# Mutational analysis of a nanobody designed against a tail terminator

The target was a tail terminator protein, or possibly one domain of it. The site was a face of β-strands, comprising target residues 35–38, 58, 62 and much of 81–95, bordered by loops that include P23, N25, M29, D39, M41 and D89. Nothing was measured at the bench: all structures and outcomes described here came from computational prediction.

Target sequence: MARPRLELQKILKDIVPNVYFQPPNNLQMAYPCIIYARDNMDVSYADNGPYRHAIRYEVTVIDQNPDSALVDQVALLPLASHNRFFTADNLNHDVFTLYF

Starting nanobody sequence: QVQLVESGGGSVQAGGSLRLSCAASGSISRIYIVGWFRQAPGKEREGVAALIIRFGLAYYADSVKGRFTVSLDNAKNTVYLQMNSLKPEDTALYYCAADLQGQRSSSSLSGLAYWGQGTQVTVSA

Here is the predicted structure of the unmutated complex.
């Protein structure tokens, strides 16, 4: 059974105060932050292991600090995997796939 | 695979405007990020703007903030760069580039996987 999104919101808020779910384009965000969105709404009933009933999220940690502890904390979440890293506008972006 | 085609380049007087288009083959929903880059004669290629497609999150180089705007038309699979208040120093060959969702990328935007051929922008004093 996929867990409620608001439970994920709370878990991410324990990592960093600024957490935005699918933020609109005009939102002025504060940094450091986590932004996330549903990546796939497919609730699979196939027997494919630990995430067969989970929702896939894309979770991005955005931080000016190159030694951000937030990245490590997200990496340790169950069913999290790191996809990419890049810098833009002096902000470090670490992008994860997370099943919840 | 993604193919990117830029258009909209041309000549304009200082203070003028141009809109560049970056048309992507296939569904734009497979693209994670589109970046706009430019290269002036005798200079290194530099990042101008970027758009994270899923969130509509835009970034700009300091030299273009407030003058350039990046936007997306999902129906046309096209990312636009609106360039206002153009200056002679904006003269360059402009490229769009992209990475797909799920791809490993470098620590900089200059390492994007797919690149267009470029479109020339010339701004006269």
């Amino acid at each position: 059974m996929a867990r409620p999104r608001l439970e994920l919101q709370k878990i991410l808020k324990d990592i960093v105060p600024n957490v935005y779910f699918q933020p609109p384009n005009n939102l002025q965000m504060a940094y450091p932050c986590i932004i996330y969105a549903r990546d796939n709404m497919d609730v699979s009933y196939a027997d494919n292991g630990p995430y067969r009933h989970a929702i896939r999220y894309e979770v991005t940690v955005i931080d000016q600090n190159p030694d951000s502890a937030l990245v490590d904390q997200v990496a340790l979440l169950p069913l999290a995997s790191h996809n990419r890293f890049f810098t833009a506008d002096n902000l470090n972006h670490d992008v994860f796939t997370l099943y919840f | 695979q993604v193919q990117l085609v830029e258009s909209g380049g041309g000549s304009v007087q200082a203070g003028g405007s141009l809109r560049l288009s970056c048309a992507a083959s296939g569904s734009i929903s497979r693209i994670y990020i589109v970046g706009w880059f430019r290269q002036a004669p005798g200079k290194e290629r530099e990042g101008v703007a970027a758009l994270i497609i899923r969130f509509g999150l835009a970034y700009y180089a300091d030299s273009v903030k407030g003058r350039f705007t990046v936007s997306l038309d999902n129906a046309k699979n096209t990312v636009y760069l609106q360039m206002n208040s153009l200056k002679p120093e904006d003269t360059a060959l402009y490229y769009c580039a992209a990475d797909l969702q799920g791809q490993r990328s470098s620590s900089s935007l200059s390492g994007l996987a797919y690149w267009g051929q470029g479109t020339q922008v010339t701004v006269s004093a």

Both chains are numbered sequentially, without an antibody numbering scheme, and all mutations were made in the nanobody. Each candidate was built from and compared with the reference, meaning the best design so far, initially the starting sequence.

1. Y32E in CDR1 with Q103R in CDR3 gave a large predicted loss and was discarded. In the reference, Y32 lay against target E58, R84 and F86, while Q103 hydrogen-bonded to target R84 through its backbone. The candidate could not be placed on the target with confidence. A glutamate near E58 and an arginine near R84 might both have been repelled, but their effects were not separated.

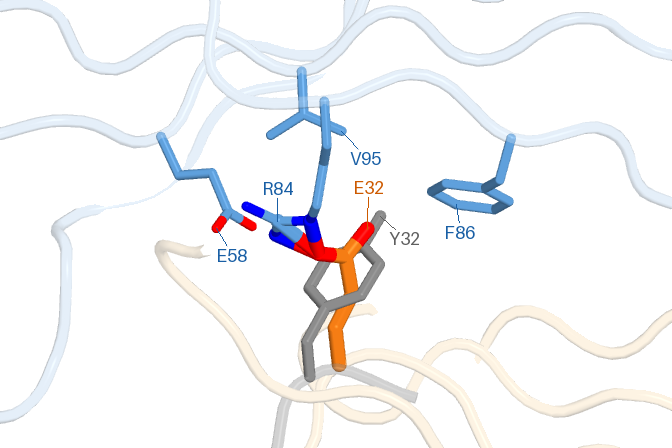
Y32E beside target E58, R84, F86 and V95, with the old side chain gray, the new one orange and target residues blue, as in all close-ups. The close-ups each come from a single predicted structure, whose polar contacts are dashed; only those that persist from model to model count as bonds in the text.

2. S29R in CDR1 with G56E in CDR2 was predicted to boost binding, and this candidate became the reference. Neither residue at position 29 made lasting contact with the target. G56 had only grazed target N25, whereas E56 packed against it and formed a hydrogen bond, a natural pairing of carboxylate and amide. Nanobody F55 and Q101 also gained packing on target Q22 and M41, respectively, while R54 lost its packing on target D39. The N25 contact was a plausible source of the gain, although G56E was not tested alone.

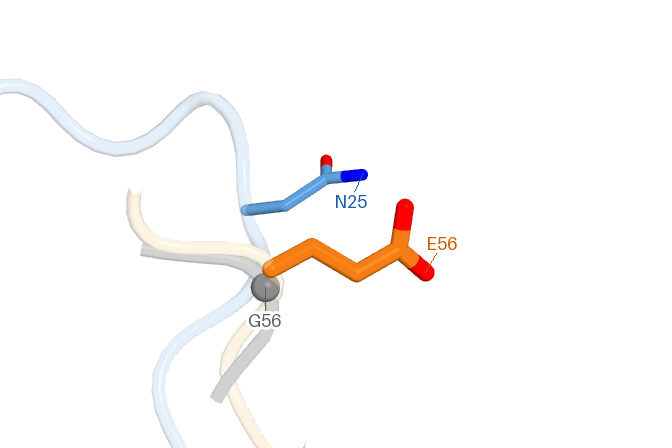
G56E beside target N25.

3. R29M with Y59F in CDR2 was predicted to be severely damaging and was not retained. R29 had no stable contact to lose, but Y59 had rested on target A88, D89 and H93 and hydrogen-bonded to H93. No reliable binding mode emerged for the candidate. Phenylalanine lacks the tyrosine hydroxyl, so loss of that bond was a reasonable suspect, though R29M could not be excluded.

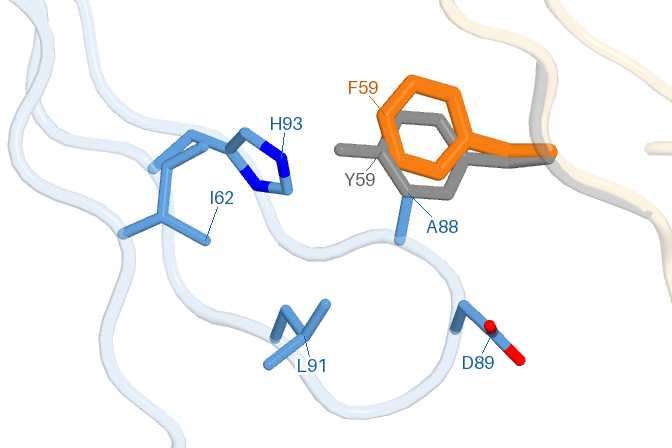
Y59F, overlaid on the reference's pose, with target I62, A88, D89, L91 and H93.

4. R29K was predicted to be harmless, with no real advantage, so R29 stayed. Lysine preserved the positive charge and, like arginine, did not settle against the target, which probably explained the lack of effect.

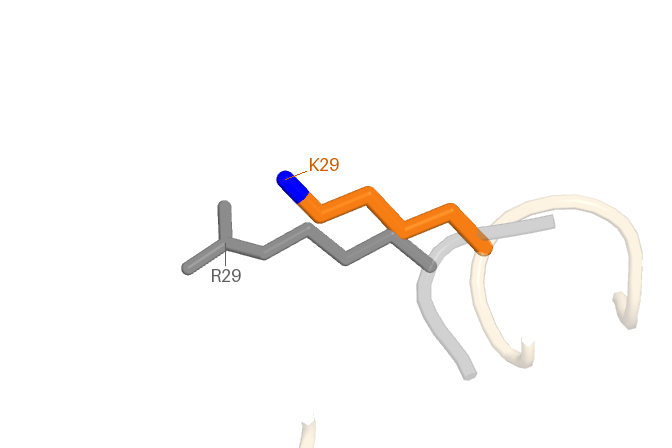
R29K, with no target residue close enough to draw.

5. S105R in CDR3 was predicted to be tolerated, leaving the reference unchanged. Both residues made a main-chain hydrogen bond with the backbone of target N83, an interaction that requires no particular side chain. The arginine added packing on target R84 but also brought two positive charges together, and these effects may have cancelled.

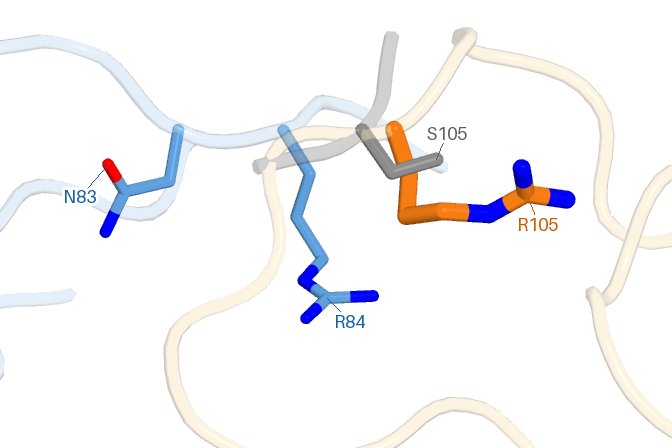
S105R beside target N83 and R84.

6. Y32A with Q103H was predicted to diminish binding sharply and was set aside. The model found no dependable placement for this candidate. Alanine removed the ring that had covered target E58, R84 and F86. Q103 had engaged target R84 through its backbone, which histidine could in principle also do, so the missing ring seemed the likelier cause, without being isolated.

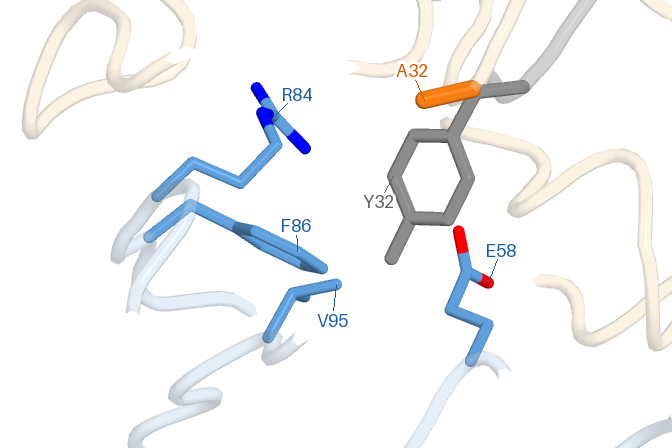
Y32A beside target E58, R84, F86 and V95.

7. A50L in CDR2 produced a predicted gain and was carried into the new reference. A50 had made no persistent target contact, and the longer leucine just reached target A88. It may have filled a small nonpolar gap or supported neighbouring nanobody side chains, but so light a contact did not fully explain the result.

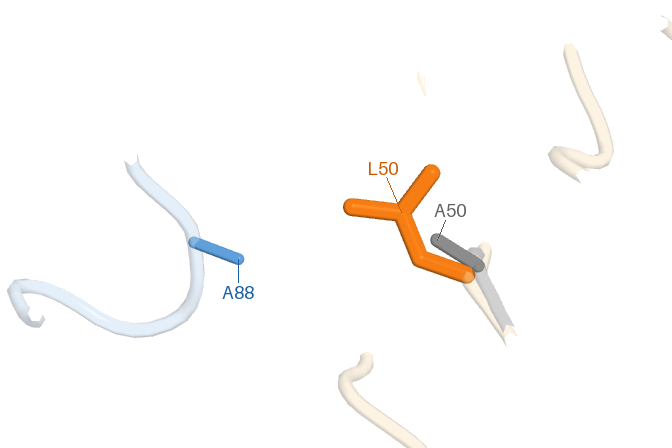
A50L beside target A88.

8. Y32W was predicted to be very harmful, and tyrosine was kept. The packing of Y32 on target E58, R84 and F86 gave way to a complex that could not be modelled with confidence. As a single mutation, this showed that aromatic character was insufficient here; the larger indole perhaps did not fit. Together with candidates 1 and 6, it suggested a close preference for tyrosine.

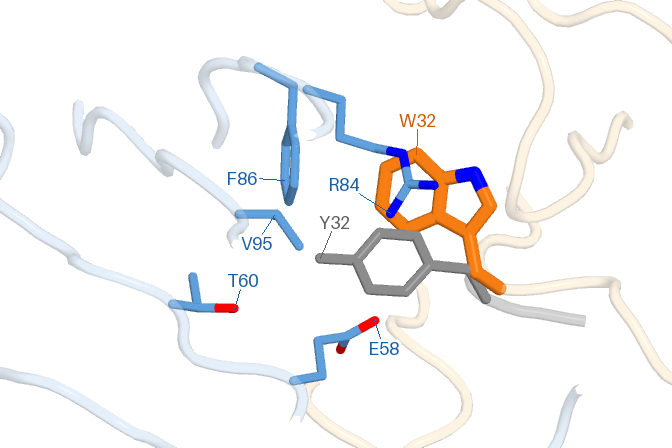
Y32W among target E58, T60, R84, F86 and V95.

9. L50A with E56G, restoring both starting residues, brought a large predicted loss and was rejected. Position 50 no longer reached target A88, and G56 merely brushed target N25, without the glutamate's packing or hydrogen bond. This supported the joint value of L50 and E56 without apportioning it, and showed that R29 could not sustain the earlier gains by itself.

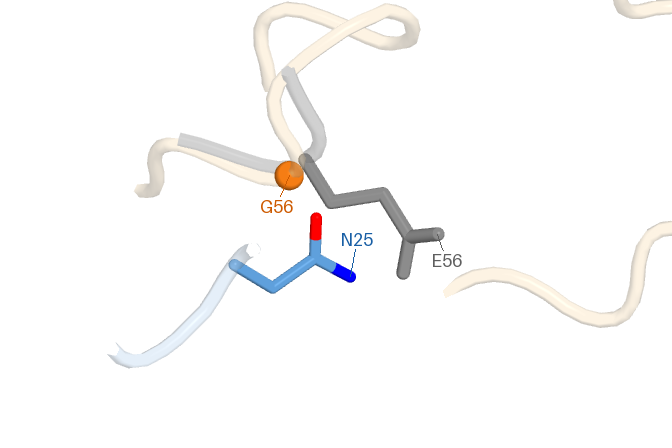
E56G beside target N25.

10. R54M in CDR2 with L100W in CDR3 was predicted to be highly damaging, so the reference stood. R54 had packed on target A37, hydrogen-bonded to the backbone of target R38 and formed salt bridges with target D39 and E58. L100 had made a backbone hydrogen bond to target R84. The candidate's position on the target was left uncertain. Methionine cannot replace the charge that suited this acidic patch, although the bulky tryptophan may also have interfered.

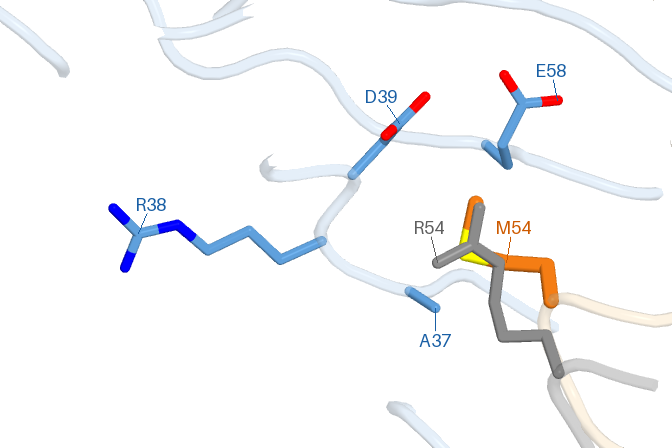
R54M among target A37, R38, D39 and E58.

11. For F55Y with Y59W, both in CDR2, the result was a large predicted loss, and the pair was dropped. F55 had packed on target Q22, P23, I35, Y36 and A37, and Y59 had occupied the surface at target A88, D89 and H93. Enlarging both rings left no convincing arrangement of the complex. Either might have crowded its site, and tryptophan would also have removed the hydroxyl available to H93.

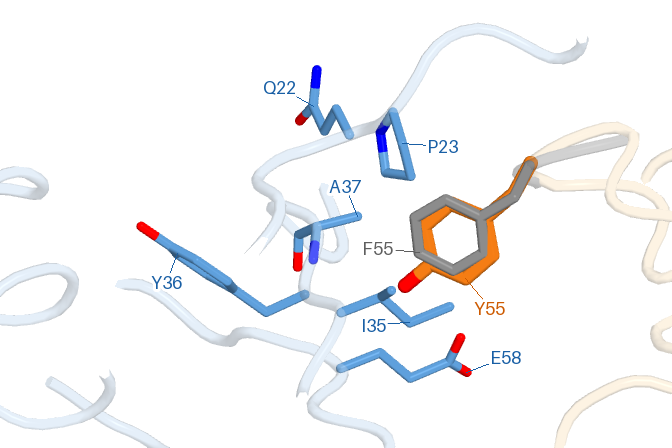
F55Y among target Q22, P23, I35, Y36, A37 and E58.

12. F55Y alone was predicted to be helpful and was adopted into the reference. The ring kept its packing on target P23, I35, Y36 and A37 but no longer packed on Q22, and nanobody R54 recovered its packing on target D39. No new hydrogen bond appeared, so the benefit may have come from a subtle reseating of the loop. The result also implicated Y59W in the loss seen with candidate 11.

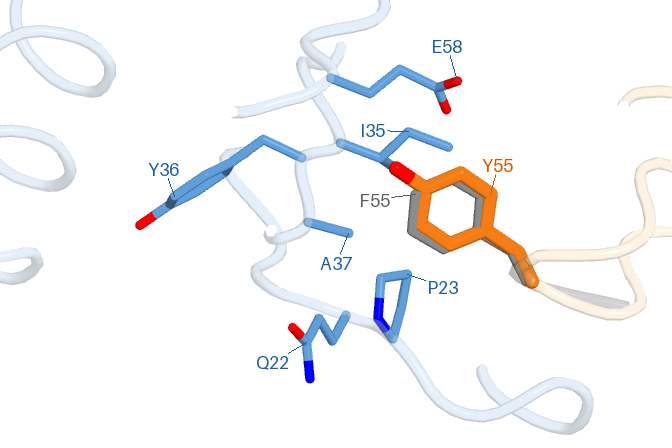
F55Y among target Q22, P23, I35, Y36, A37 and E58.

13. L50F with I52Q in CDR2 was predicted to diminish binding greatly and was not kept. F50 lost the leucine's light contact with target A88, and Q52 gave up the isoleucine's packing on target F86, only skimming target E58. Nanobody Y59 gained packing on F86, but I33, R54 and Y55 lost theirs on target F86, D39 and Y36, respectively. A polar amide beside F86, an oversized ring at position 50, or both may have unsettled the interface.

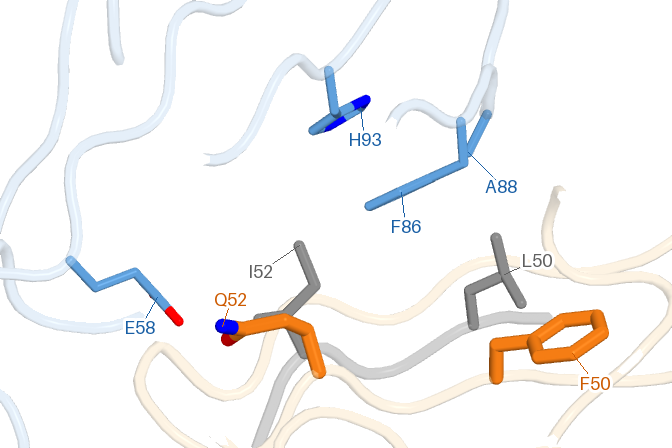
I52Q and L50F with target E58, F86, A88 and H93.

14. A113D in CDR3 was predicted to be neutral and was not carried forward. Neither side chain had a sustained contact with the target, so the added negative charge apparently had no partner there to attract or repel.

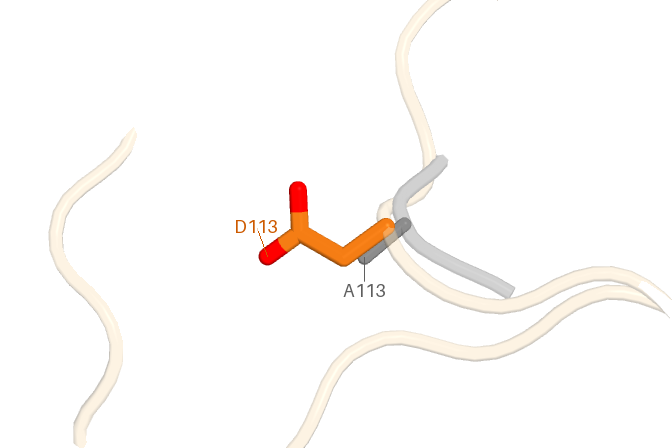
A113D, with no target residue close enough to draw.

15. R54N with Q101I in CDR3 was predicted to be strongly harmful, and the reference was retained. The short, uncharged N54 made only glancing contact with target R38 and E58, forfeiting the salt bridges and the hydrogen bond. I101 traded the glutamine's packing on target M41 for faint contacts with D39, M41 and E58, while nanobody Y32 gained packing on target V95. As in candidate 10, loss of the arginine was the likeliest explanation, but a second mutation again accompanied it.

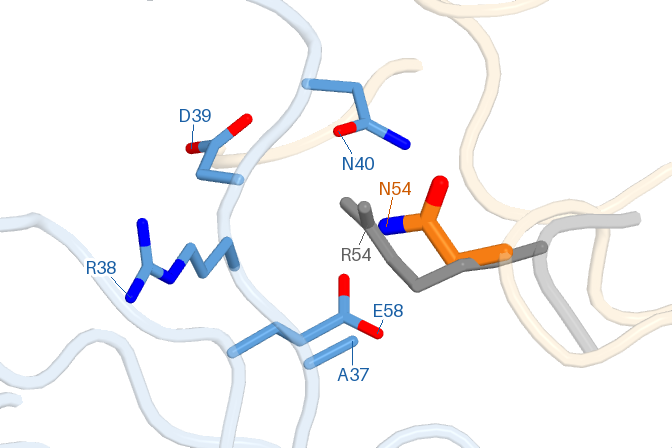
R54N among target A37, R38, D39, N40 and E58.

16. L57I in CDR2 with S107N in CDR3 was predicted to make little difference, and neither was kept. L57 had packed on target M29, whereas I57 only lightly touched target M29 and I35. Conversely, S107 had scarcely reached target F85 and F86, while N107 packed on F85 and hydrogen-bonded to its backbone. A benefit at one position may have offset a cost at the other, or both may have mattered little.

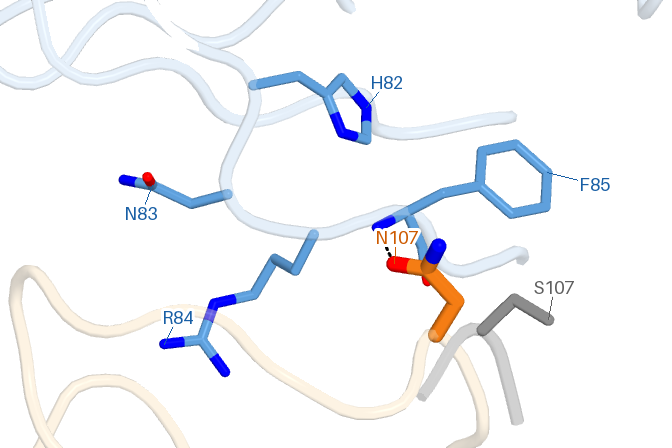
S107N beside target H82, N83, R84 and F85.

17. I52M resulted in a predicted loss, milder than that of candidate 13, and isoleucine remained. Methionine still packed on target F86, nanobody L50 joined it there, and Y55 gained a hydrogen bond to target E58. These contacts did not explain the loss. Possibly the compact, branched isoleucine held the loop in shape better than a longer, more flexible side chain.

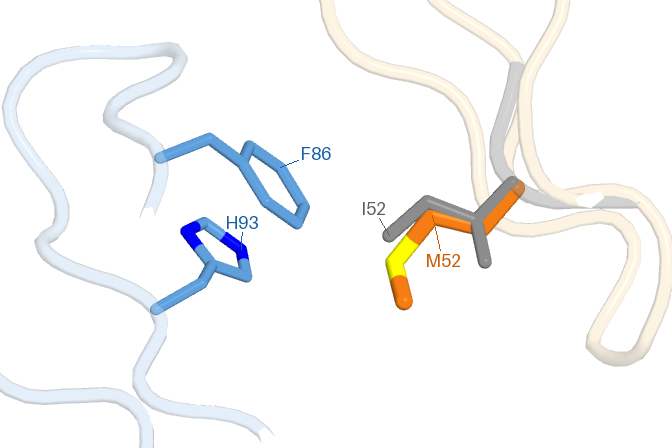
I52M beside target F86 and H93.

The best design overall was candidate 12, carrying S29R, A50L, F55Y and G56E. It represented a large predicted gain over the starting nanobody, although its interface was modelled with only moderate confidence.

Final nanobody sequence: QVQLVESGGGSVQAGGSLRLSCAASGSIRRIYIVGWFRQAPGKEREGVALLIIRYELAYYADSVKGRFTVSLDNAKNTVYLQMNSLKPEDTALYYCAADLQGQRSSSSLSGLAYWGQGTQVTVSA

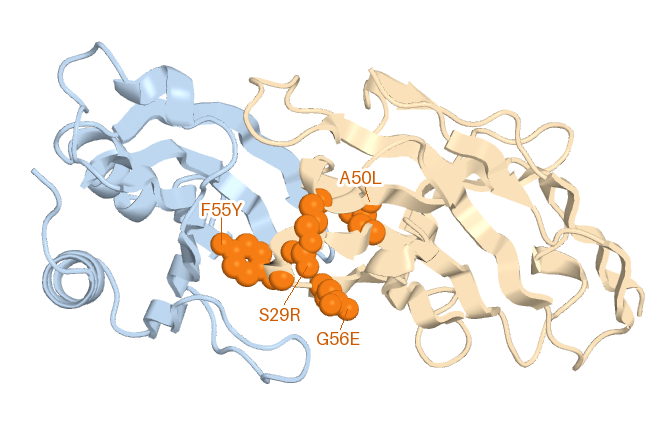
The final complex, with the target pale blue, the nanobody pale orange and side chains differing from the start shown as orange spheres.

Overall, the predictions favored a close-fitting nonpolar surface around target F86, supplied by nanobody Y32, I33, I52 and L109, with tyrosine at 32 and isoleucine at 52 preferred to every replacement tried. They also favored tyrosine at 55 against target P23 and I35–A37. Mostly on the evidence of paired mutations, arginine at 54 suited the acidic target residues D39 and E58, tyrosine at 59 suited target H93, and glutamate at 56 suited target N25. Leucine was preferred at 50, near target A88. CDR3 held target H82–R84 largely through hydrogen bonds involving backbone atoms, alongside an untested salt bridge from nanobody D99 to R84, and positions 105 and 113 tolerated the substitutions tried, as position 29 tolerated lysine. The predictions argued against tryptophan at 32 or 59 and methionine at 52 and, less directly, against removing the ring at 32, the charge at 54 or the hydroxyl at 59, or placing a polar residue at 52.